Designing a nanobody against the toxin RelE

Target, the addiction module toxin RelE from Acidobacteriota: MPPPLKPVIWLGDSLRELKTFPAAVQDEMGFAIYLAQCRQKHVSAKPLKGLGAGVLEVVSDHRAGTFRAVYTVRFADRVYVLHAFQKKSETGVATPKADIDLIAQRLKQAAALNAQKG

Starting nanobody: QVQLVESGGGSVQAGGSLRLSCAASGNLRSGDALGWFRQAPGKEREGVAALVIRVGSTYYADSVKGRFTVSLDNAKNTVYLQMNSLKPEDTALYYCAAAKWFWGADIFDPESYEYWGQGTQVTVSA

Predicted complex (target, then binder):
């Protein structure tokens, strides 16, 4: 029998933001998170550099822009969704500093929440 | 909008079998989950079995593992619950439910499901 699904904790407004994306983007990002709940990895998920092991990013290209979701796989019993956002073409190649800073802040929150679970 | 219609309930003696059907009308998408819940008198509604459409993965409550099987017939938009080796404690009103955009939800939390059938009674006598 497969192990139970890891619970998902959506930090900040990440769920609300993800639900604003086009339906096809929502479905692929949701599926990536579901695979993380199953202790598996989506084919498009890649490590997000600079934040330690077990932080993944999924990128979904759409005609409205590029969408990203960042979530954890480092914690044994939970998946934390840290951020979901759209990178519009006018912002160039690099991820905006505000999004990077928010991801780092929420990773610290996830670690604190995970340490407090009983 | 999804509508769910259950059928197949009835009375059976312990050790018997029943097969519940739930016909779904409307669009079921790969991100949806389909679940069977039950509620016995004086008890809270509990998850019994569930299926995630995109991958066909199935999940069962511990109390029914090895006895119940959930399946989906995509051509008929119908989910089934095969219930074998029935026990008196399986007596309950059984509901079919659908969760539109399941991702990240608890598959056995009734609050994750938006659409519900009216229920079909299963009674198992000793």
């Amino acid at each position: 029998m497969p192990p139970p699904l890891k619970p998902v904790i959506w930090l900040g407004d990440s769920l609300r933001e993800l639900k604003t994306f086009p339906a096809a983007v929502q479905d692929e990002m949701g599926f990536a998170i579901y695979l993380a709940q199953c202790r598996q990895k989506h084919v498009s998920a890649k490590p997000l550099k600079g934040l330690g092991a077990g932080v993944l990013e999924v990128v979904s290209d759409h005609r409205a822009g590029t969408f990203r979701a960042v979530y954890t796989v480092r914690f044994a019993d939970r998946v934390y969704v840290l951020h979901a956002f759209q990178k519009k073409s006018e912002t160039g190649v690099a991820t905006p500093k505000a999004d990077i800073d928010l991801i780092a802040q929420r990773l610290k929150q996830a670690a604190a929440l995970n340490a407090q679970k009983g | 909008q999804v509508q769910l219609v259950e059928s197949g309930g009835g009375s059976v003696q312990a050790g018997g079998s029943l097969r519940l059907s739930c016909a779904a009308s409307g669009n079921l998408r790969s991100g949806d989950a389909l679940g069977w819940f039950r509620q016995a008198p004086g008890k809270e509604r509990e998850g019994v079995a569930a299926l995630v459409i995109r991958v066909g993965s199935t999940y069962y409550a511990d109390s029914v593992k090895g006895r119940f099987t959930v399946s989906l017939d995509n051509a008929k938009n119908t989910v089934y619950l095969q219930m074998n080796s029935l026990k008196p404690e399986d007596t309950a009103l059984y509901y079919c439910a659908a969760a539109k955009w399941f991702w990240g939800a608890d598959i056995f939390d009734p609050e994750s499901y938006e659409y519900w059938g009216q229920g079909t009674q299963v009674t198992v006598s000793a």

The site is mostly helical. RelE presents an acidic pair, D27 and E28, beside the aromatic rings of F31 and Y34, with L5 on a nearby loop. The starting nanobody meets the acids with R29 and R54, and gathers CDR2 residues V52, V55, S57 and Y59 around Y34. In CDR3, W101 and W103 lie against RelE's G30.

Every structure and binding outcome here comes from prediction, and nothing has been measured. Residues are numbered sequentially along each chain, not by an antibody scheme. Each design is made from the best one so far, called the parent.

Design 1. With V55I+S57D+G104L, predicted binding is weaker. In the parent, V55 touches RelE's F31 and Y34, S57 hydrogen bonds to that tyrosine, and G104 grazes RelE's V8 and Q37. The variant has no reliable pose, so its contacts are unknown. Extra bulk or a charge beside the rings could be responsible, but the changes cannot be separated. The parent stays.

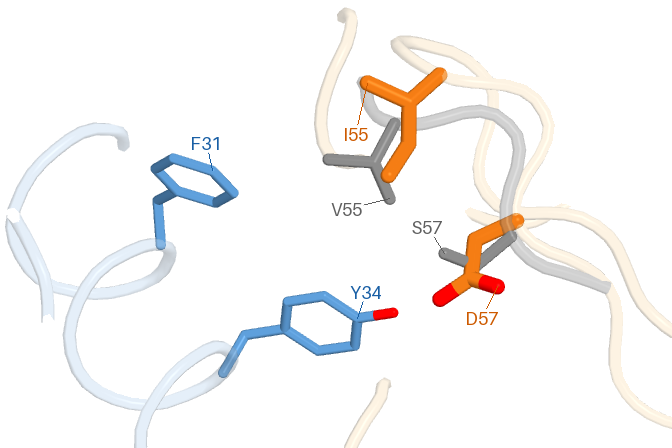
V55I and S57D laid onto the parent's pose near RelE's F31 and Y34, with old side chains gray, new ones orange and target residues blue. In every panel, a dashed line is a polar contact in that particular model; the text follows the consensus of the predictions, so the two can differ.

Design 2. G31N+S57N+W103L is computed to be favorable. Where G31 had no lasting contact, N31 rests against RelE's D27 and hydrogen bonds to its backbone. N57 preserves the bond to the target's Y34. While W103 lay on RelE's G30 and Y34, L103 meets its W10, L15 and K19 and forms a backbone hydrogen bond to W10. The smaller leucine may fit this largely nonpolar patch better, though no single change can take the credit. All three carry forward.

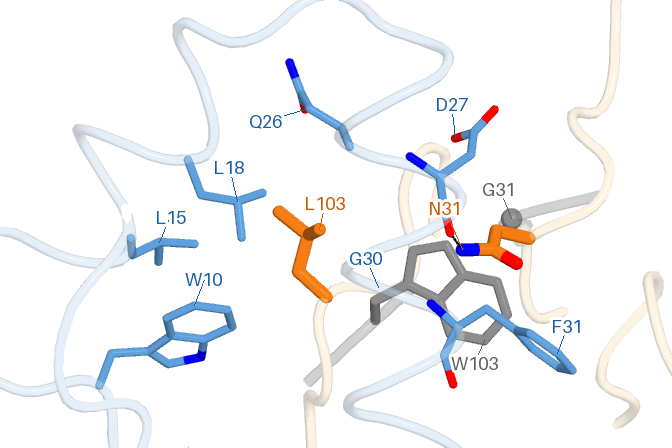
W103L and G31N, with RelE's W10, L15, L18, Q26, D27, G30 and F31.

Design 3. N31F+Y59N+G104V makes the modelled interaction much weaker, and no trustworthy pose emerges. Phenylalanine lacks the amide that N31 offers to the backbone of RelE's D27. Y59N removes a ring that lies against the target's L5 and Y34, and valine adds bulk near its V8 and Q37. Any of these could hurt, and none is kept.

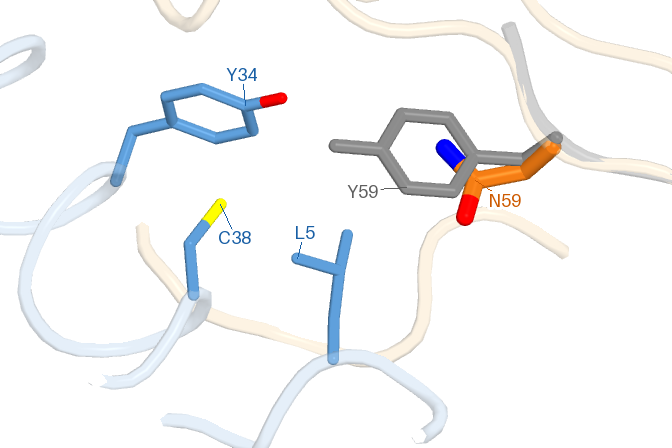
Y59N placed on the parent's pose, beside RelE's L5, Y34 and C38.

Design 4. With Y59I alone, predicted affinity decreases sharply. The parent's tyrosine both contacts RelE's L5 and Y34 and hydrogen bonds to the latter. Isoleucine is hydrophobic but has neither ring nor hydroxyl, and the variant cannot be placed with confidence. Nonpolar character alone seems insufficient here.

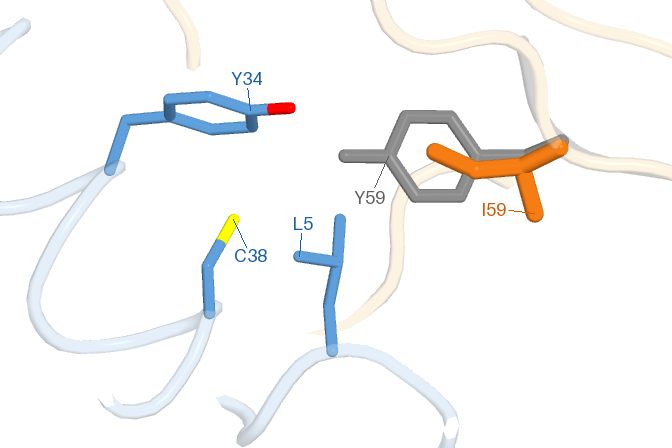
Y59I overlaid on the parent's pose, with RelE's L5, Y34 and C38.

Design 5. Y59N by itself is computed to be strongly unfavorable, again without a dependable pose. Asparagine can hydrogen bond, but is probably too short to span RelE's L5 and Y34 as tyrosine does. This change could suffice to explain design 3. Together, the two replacements suggest that the position needs tyrosine's combination of reach, flat surface and polar tip, and Y59 stays.

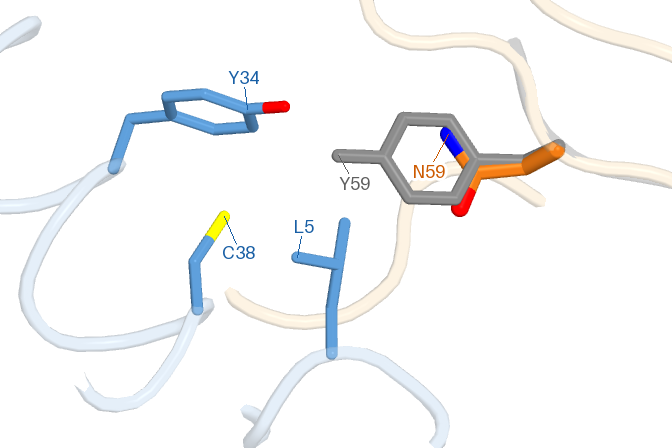
Y59N superimposed on the parent's pose, near RelE's L5, Y34 and C38.

Design 6. For S30V+G104V+I107R, predicted binding is far weaker. In the parent, S30 has no regular partner, G104 skims RelE's V8 and Q37, and I107 leans on its L5. The new pose is uncertain. A charge facing that leucine, or crowding at nanobody position 104, could explain the loss, and the set is dropped.

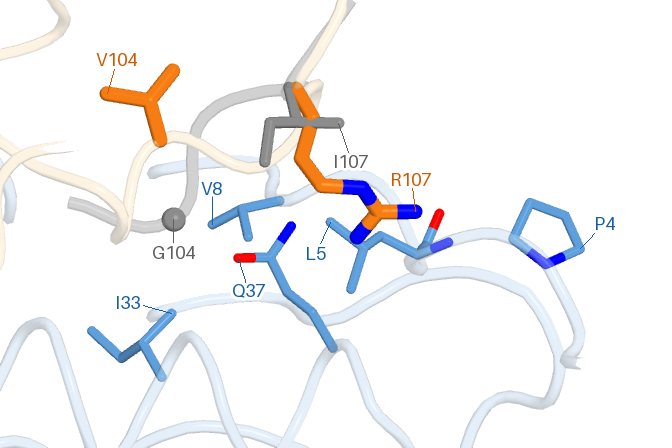
G104V and I107R laid onto the parent's pose, among RelE's P4, L5, V8, I33 and Q37.

Design 7. W101R increases predicted affinity. The parent's tryptophan only brushes RelE's K19, whereas arginine lies along the target's A23 and Q26 and forms a salt bridge with D27. A long chain with a positive tip appears well matched to this stretch of helix. There are costs around D27: the nanobody's R29 loses its salt bridge, N31 loses its hydrogen bond, and D32 brings a like charge close. Even so, this becomes the parent.

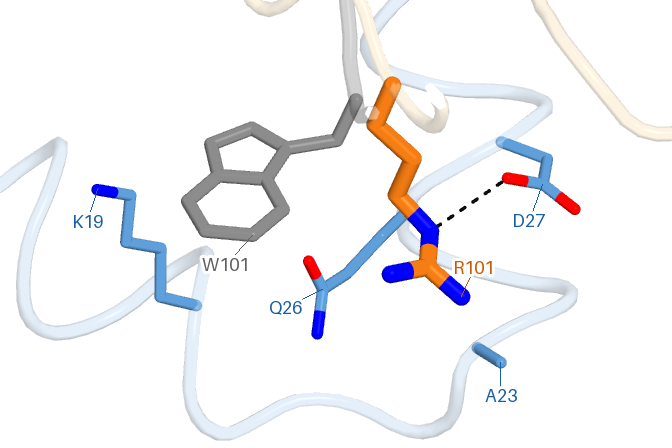
W101R, with RelE's K19, A23, Q26 and D27.

Design 8. R29S leaves the modelled interaction about the same. R29 has no persistent contact in this parent, and serine gains none, which fits the neutral result. The parent keeps its arginine.

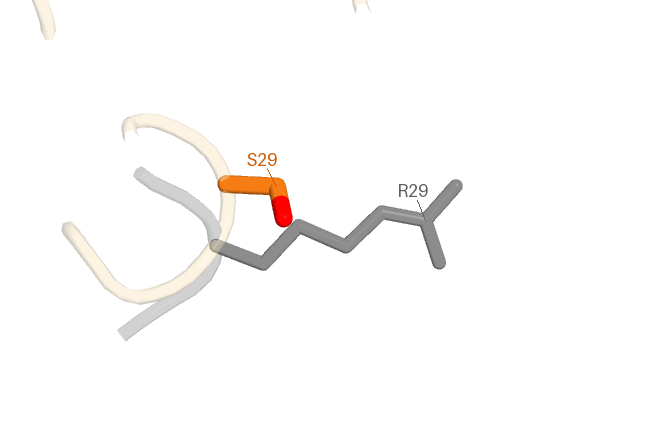
R29S, with no RelE residue close enough to draw.

Design 9. With R101G, predicted binding is weaker. Glycine gives up the contacts with RelE's A23, Q26 and D27, and the nanobody's L103 leaves the target's L15. On the nanobody, R29 regains its salt bridge and D32 is relieved of the nearby like charge, but apparently this does not compensate. That suggests design 7 gained from the arginine itself, beyond shedding a bulky ring. R101 stays.

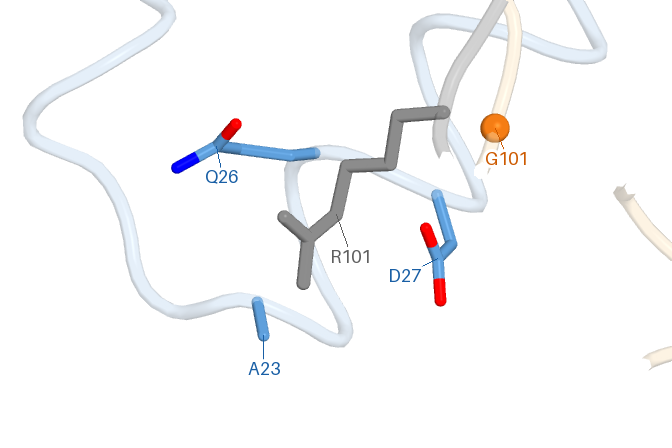
R101G, beside RelE's A23, Q26 and D27.

Design 10. G104H is computed to be unfavorable. Glycine sits lightly against RelE's V8, W10, I33 and Q37, while histidine retains only a faint touch on Q37. A side chain here may keep the loop from settling close to the target, and the change is discarded.

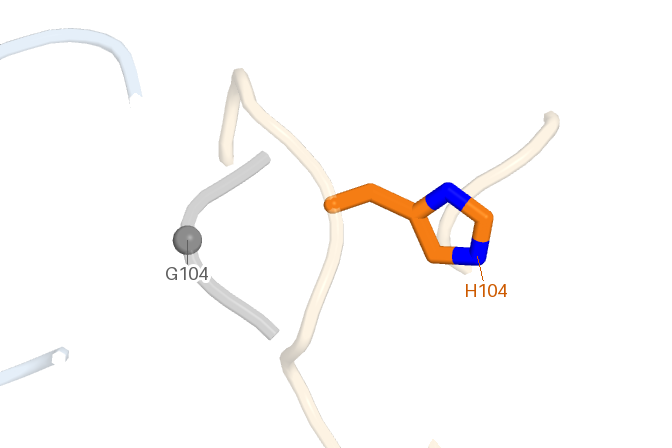
G104H, with the parent laid onto the new pose and no RelE residue near enough to show.

Design 11. With G104V, the modelled interaction gets much weaker. Valine contacts RelE's L15 in place of glycine's neighbors, which suggests a displaced loop. Its branched side chain may not fit the space or backbone shape that glycine allows. The same change may have contributed to the losses in designs 3 and 6. G104 remains.

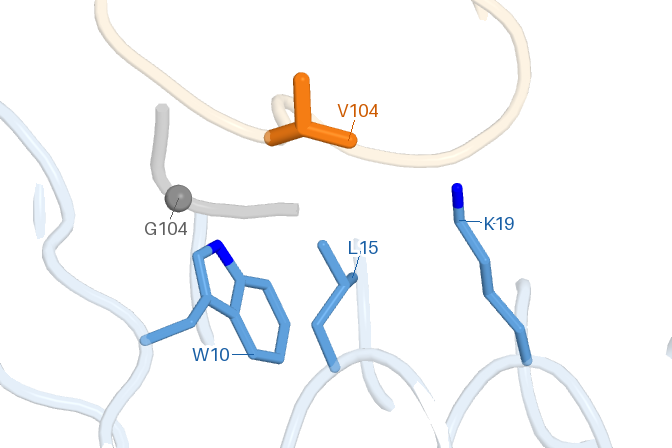
G104V, with the parent laid onto the new pose, near RelE's W10, L15 and K19.

Design 12. A99I makes predicted binding stronger. Neither residue touches RelE consistently, so the contacts do not explain the gain. A larger side chain might support the base of CDR3, but that is conjecture. I99 joins the parent.

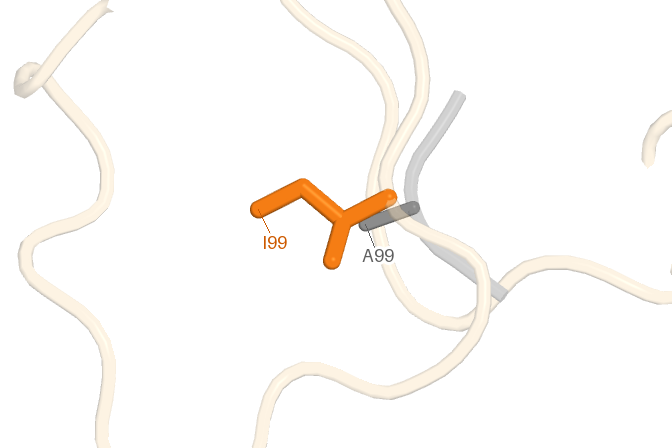
A99I, with no RelE residue within drawing range.

Design 13. After I107V, predicted affinity is essentially unchanged. Valine still meets RelE's L5, so a slightly smaller hydrophobic residue seems adequate. Elsewhere, the nanobody's A105 gains a backbone hydrogen bond to the target's Q37, while its F102 loses touch with L5. The parent retains I107.

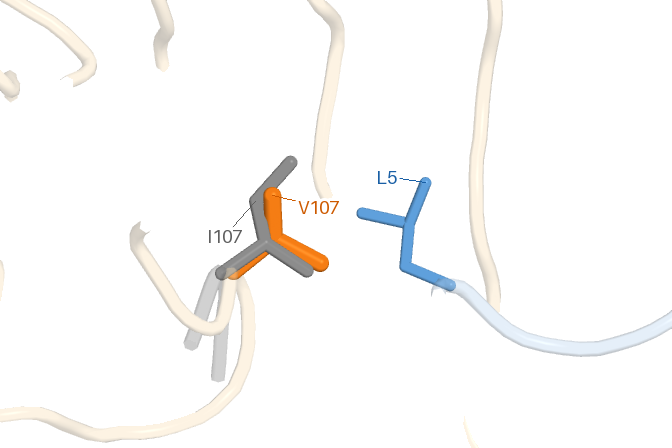
I107V, next to RelE's L5.

Design 14. R29S, now on the parent carrying I99, is computed to be strongly unfavorable. Neither arginine nor serine has a stable contact, but other nanobody residues shift. N31 gains packing and a hydrogen bond with RelE's D27, L103 trades the target's L15 for Q26, and F102 leaves the target's L5. These shifts do not clearly explain so large a drop. A change that is neutral in one parent can be costly in another, and R29 stays.

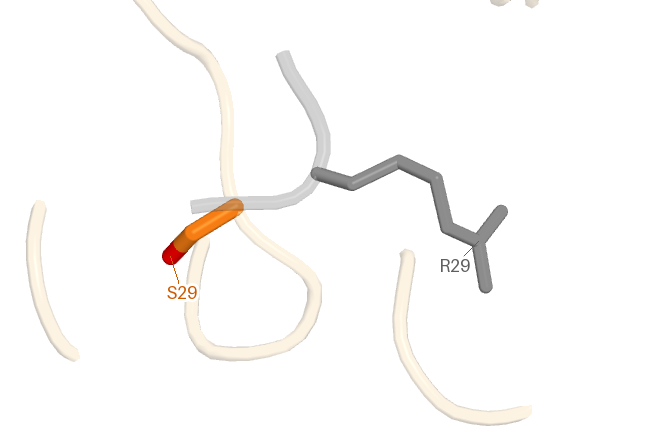
R29S, with no target residue near enough to appear.

Design 15. With S30R+A105G+S112L, the modelled interaction gets stronger. S30 had no consistent partner, but R30 forms a salt bridge with RelE's E28. A105 only grazed the target's Q37, while G105 hydrogen bonds to it through the backbone. Nanobody position 112 makes no lasting contact before or after. Elsewhere, N31 regains its bond to the backbone of RelE's D27, and F102 and L103 shift as in design 14, so those shifts alone are unlikely to explain that loss. The added charge pairing and a closer backbone approach plausibly help, though neither is tested alone. All three changes are kept.

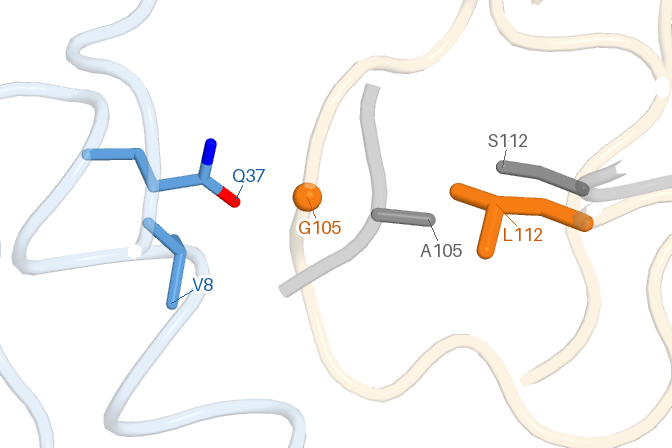
A105G and S112L, with RelE's V8 and Q37.

Design 15 is the best overall, with a confidently modelled interface and much stronger predicted binding than the start. It carries S30R+G31N+S57N+A99I+W101R+W103L+A105G+S112L.

Final nanobody: QVQLVESGGGSVQAGGSLRLSCAASGNLRRNDALGWFRQAPGKEREGVAALVIRVGNTYYADSVKGRFTVSLDNAKNTVYLQMNSLKPEDTALYYCAAIKRFLGGDIFDPELYEYWGQGTQVTVSA

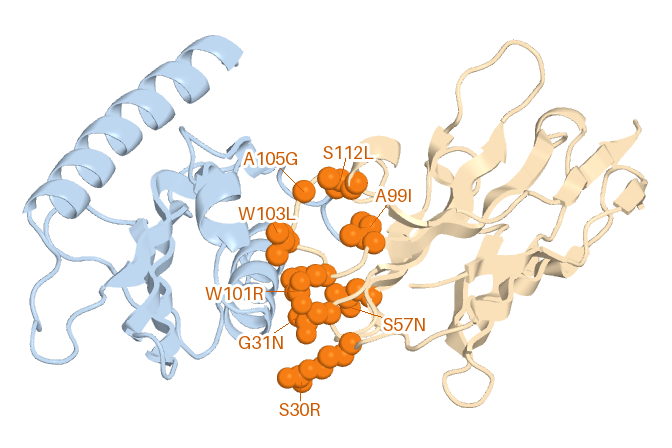
The final complex, with RelE pale blue, the nanobody pale orange and side chains that differ from the start as orange spheres.

So what does RelE want from a binder? The predictions favor positive charge facing its acidic pair. In the final model, the nanobody's R29 and R101 pair with the target's D27, while R30 and R54 pair with its E28. Around RelE's F31 and Y34, the model places the compact hydrophobic V52 and V55, a neutral hydrogen bonding residue at 57, and above all tyrosine at 59.

In CDR3, the favored design has F102 against the target's Y34 and leucine at 103 against its L18, K19, Q26 and G30. Glycines at 104 and 105 appear to let the backbone approach RelE's Q37, and either isoleucine or valine at 107 covers its L5. The predictions argue against replacing the nanobody's Y59, adding bulk at 104 or stripping the side chain from R101. They also favor I99 with R29 retained, so a residue without an obvious contact should not be assumed free to change.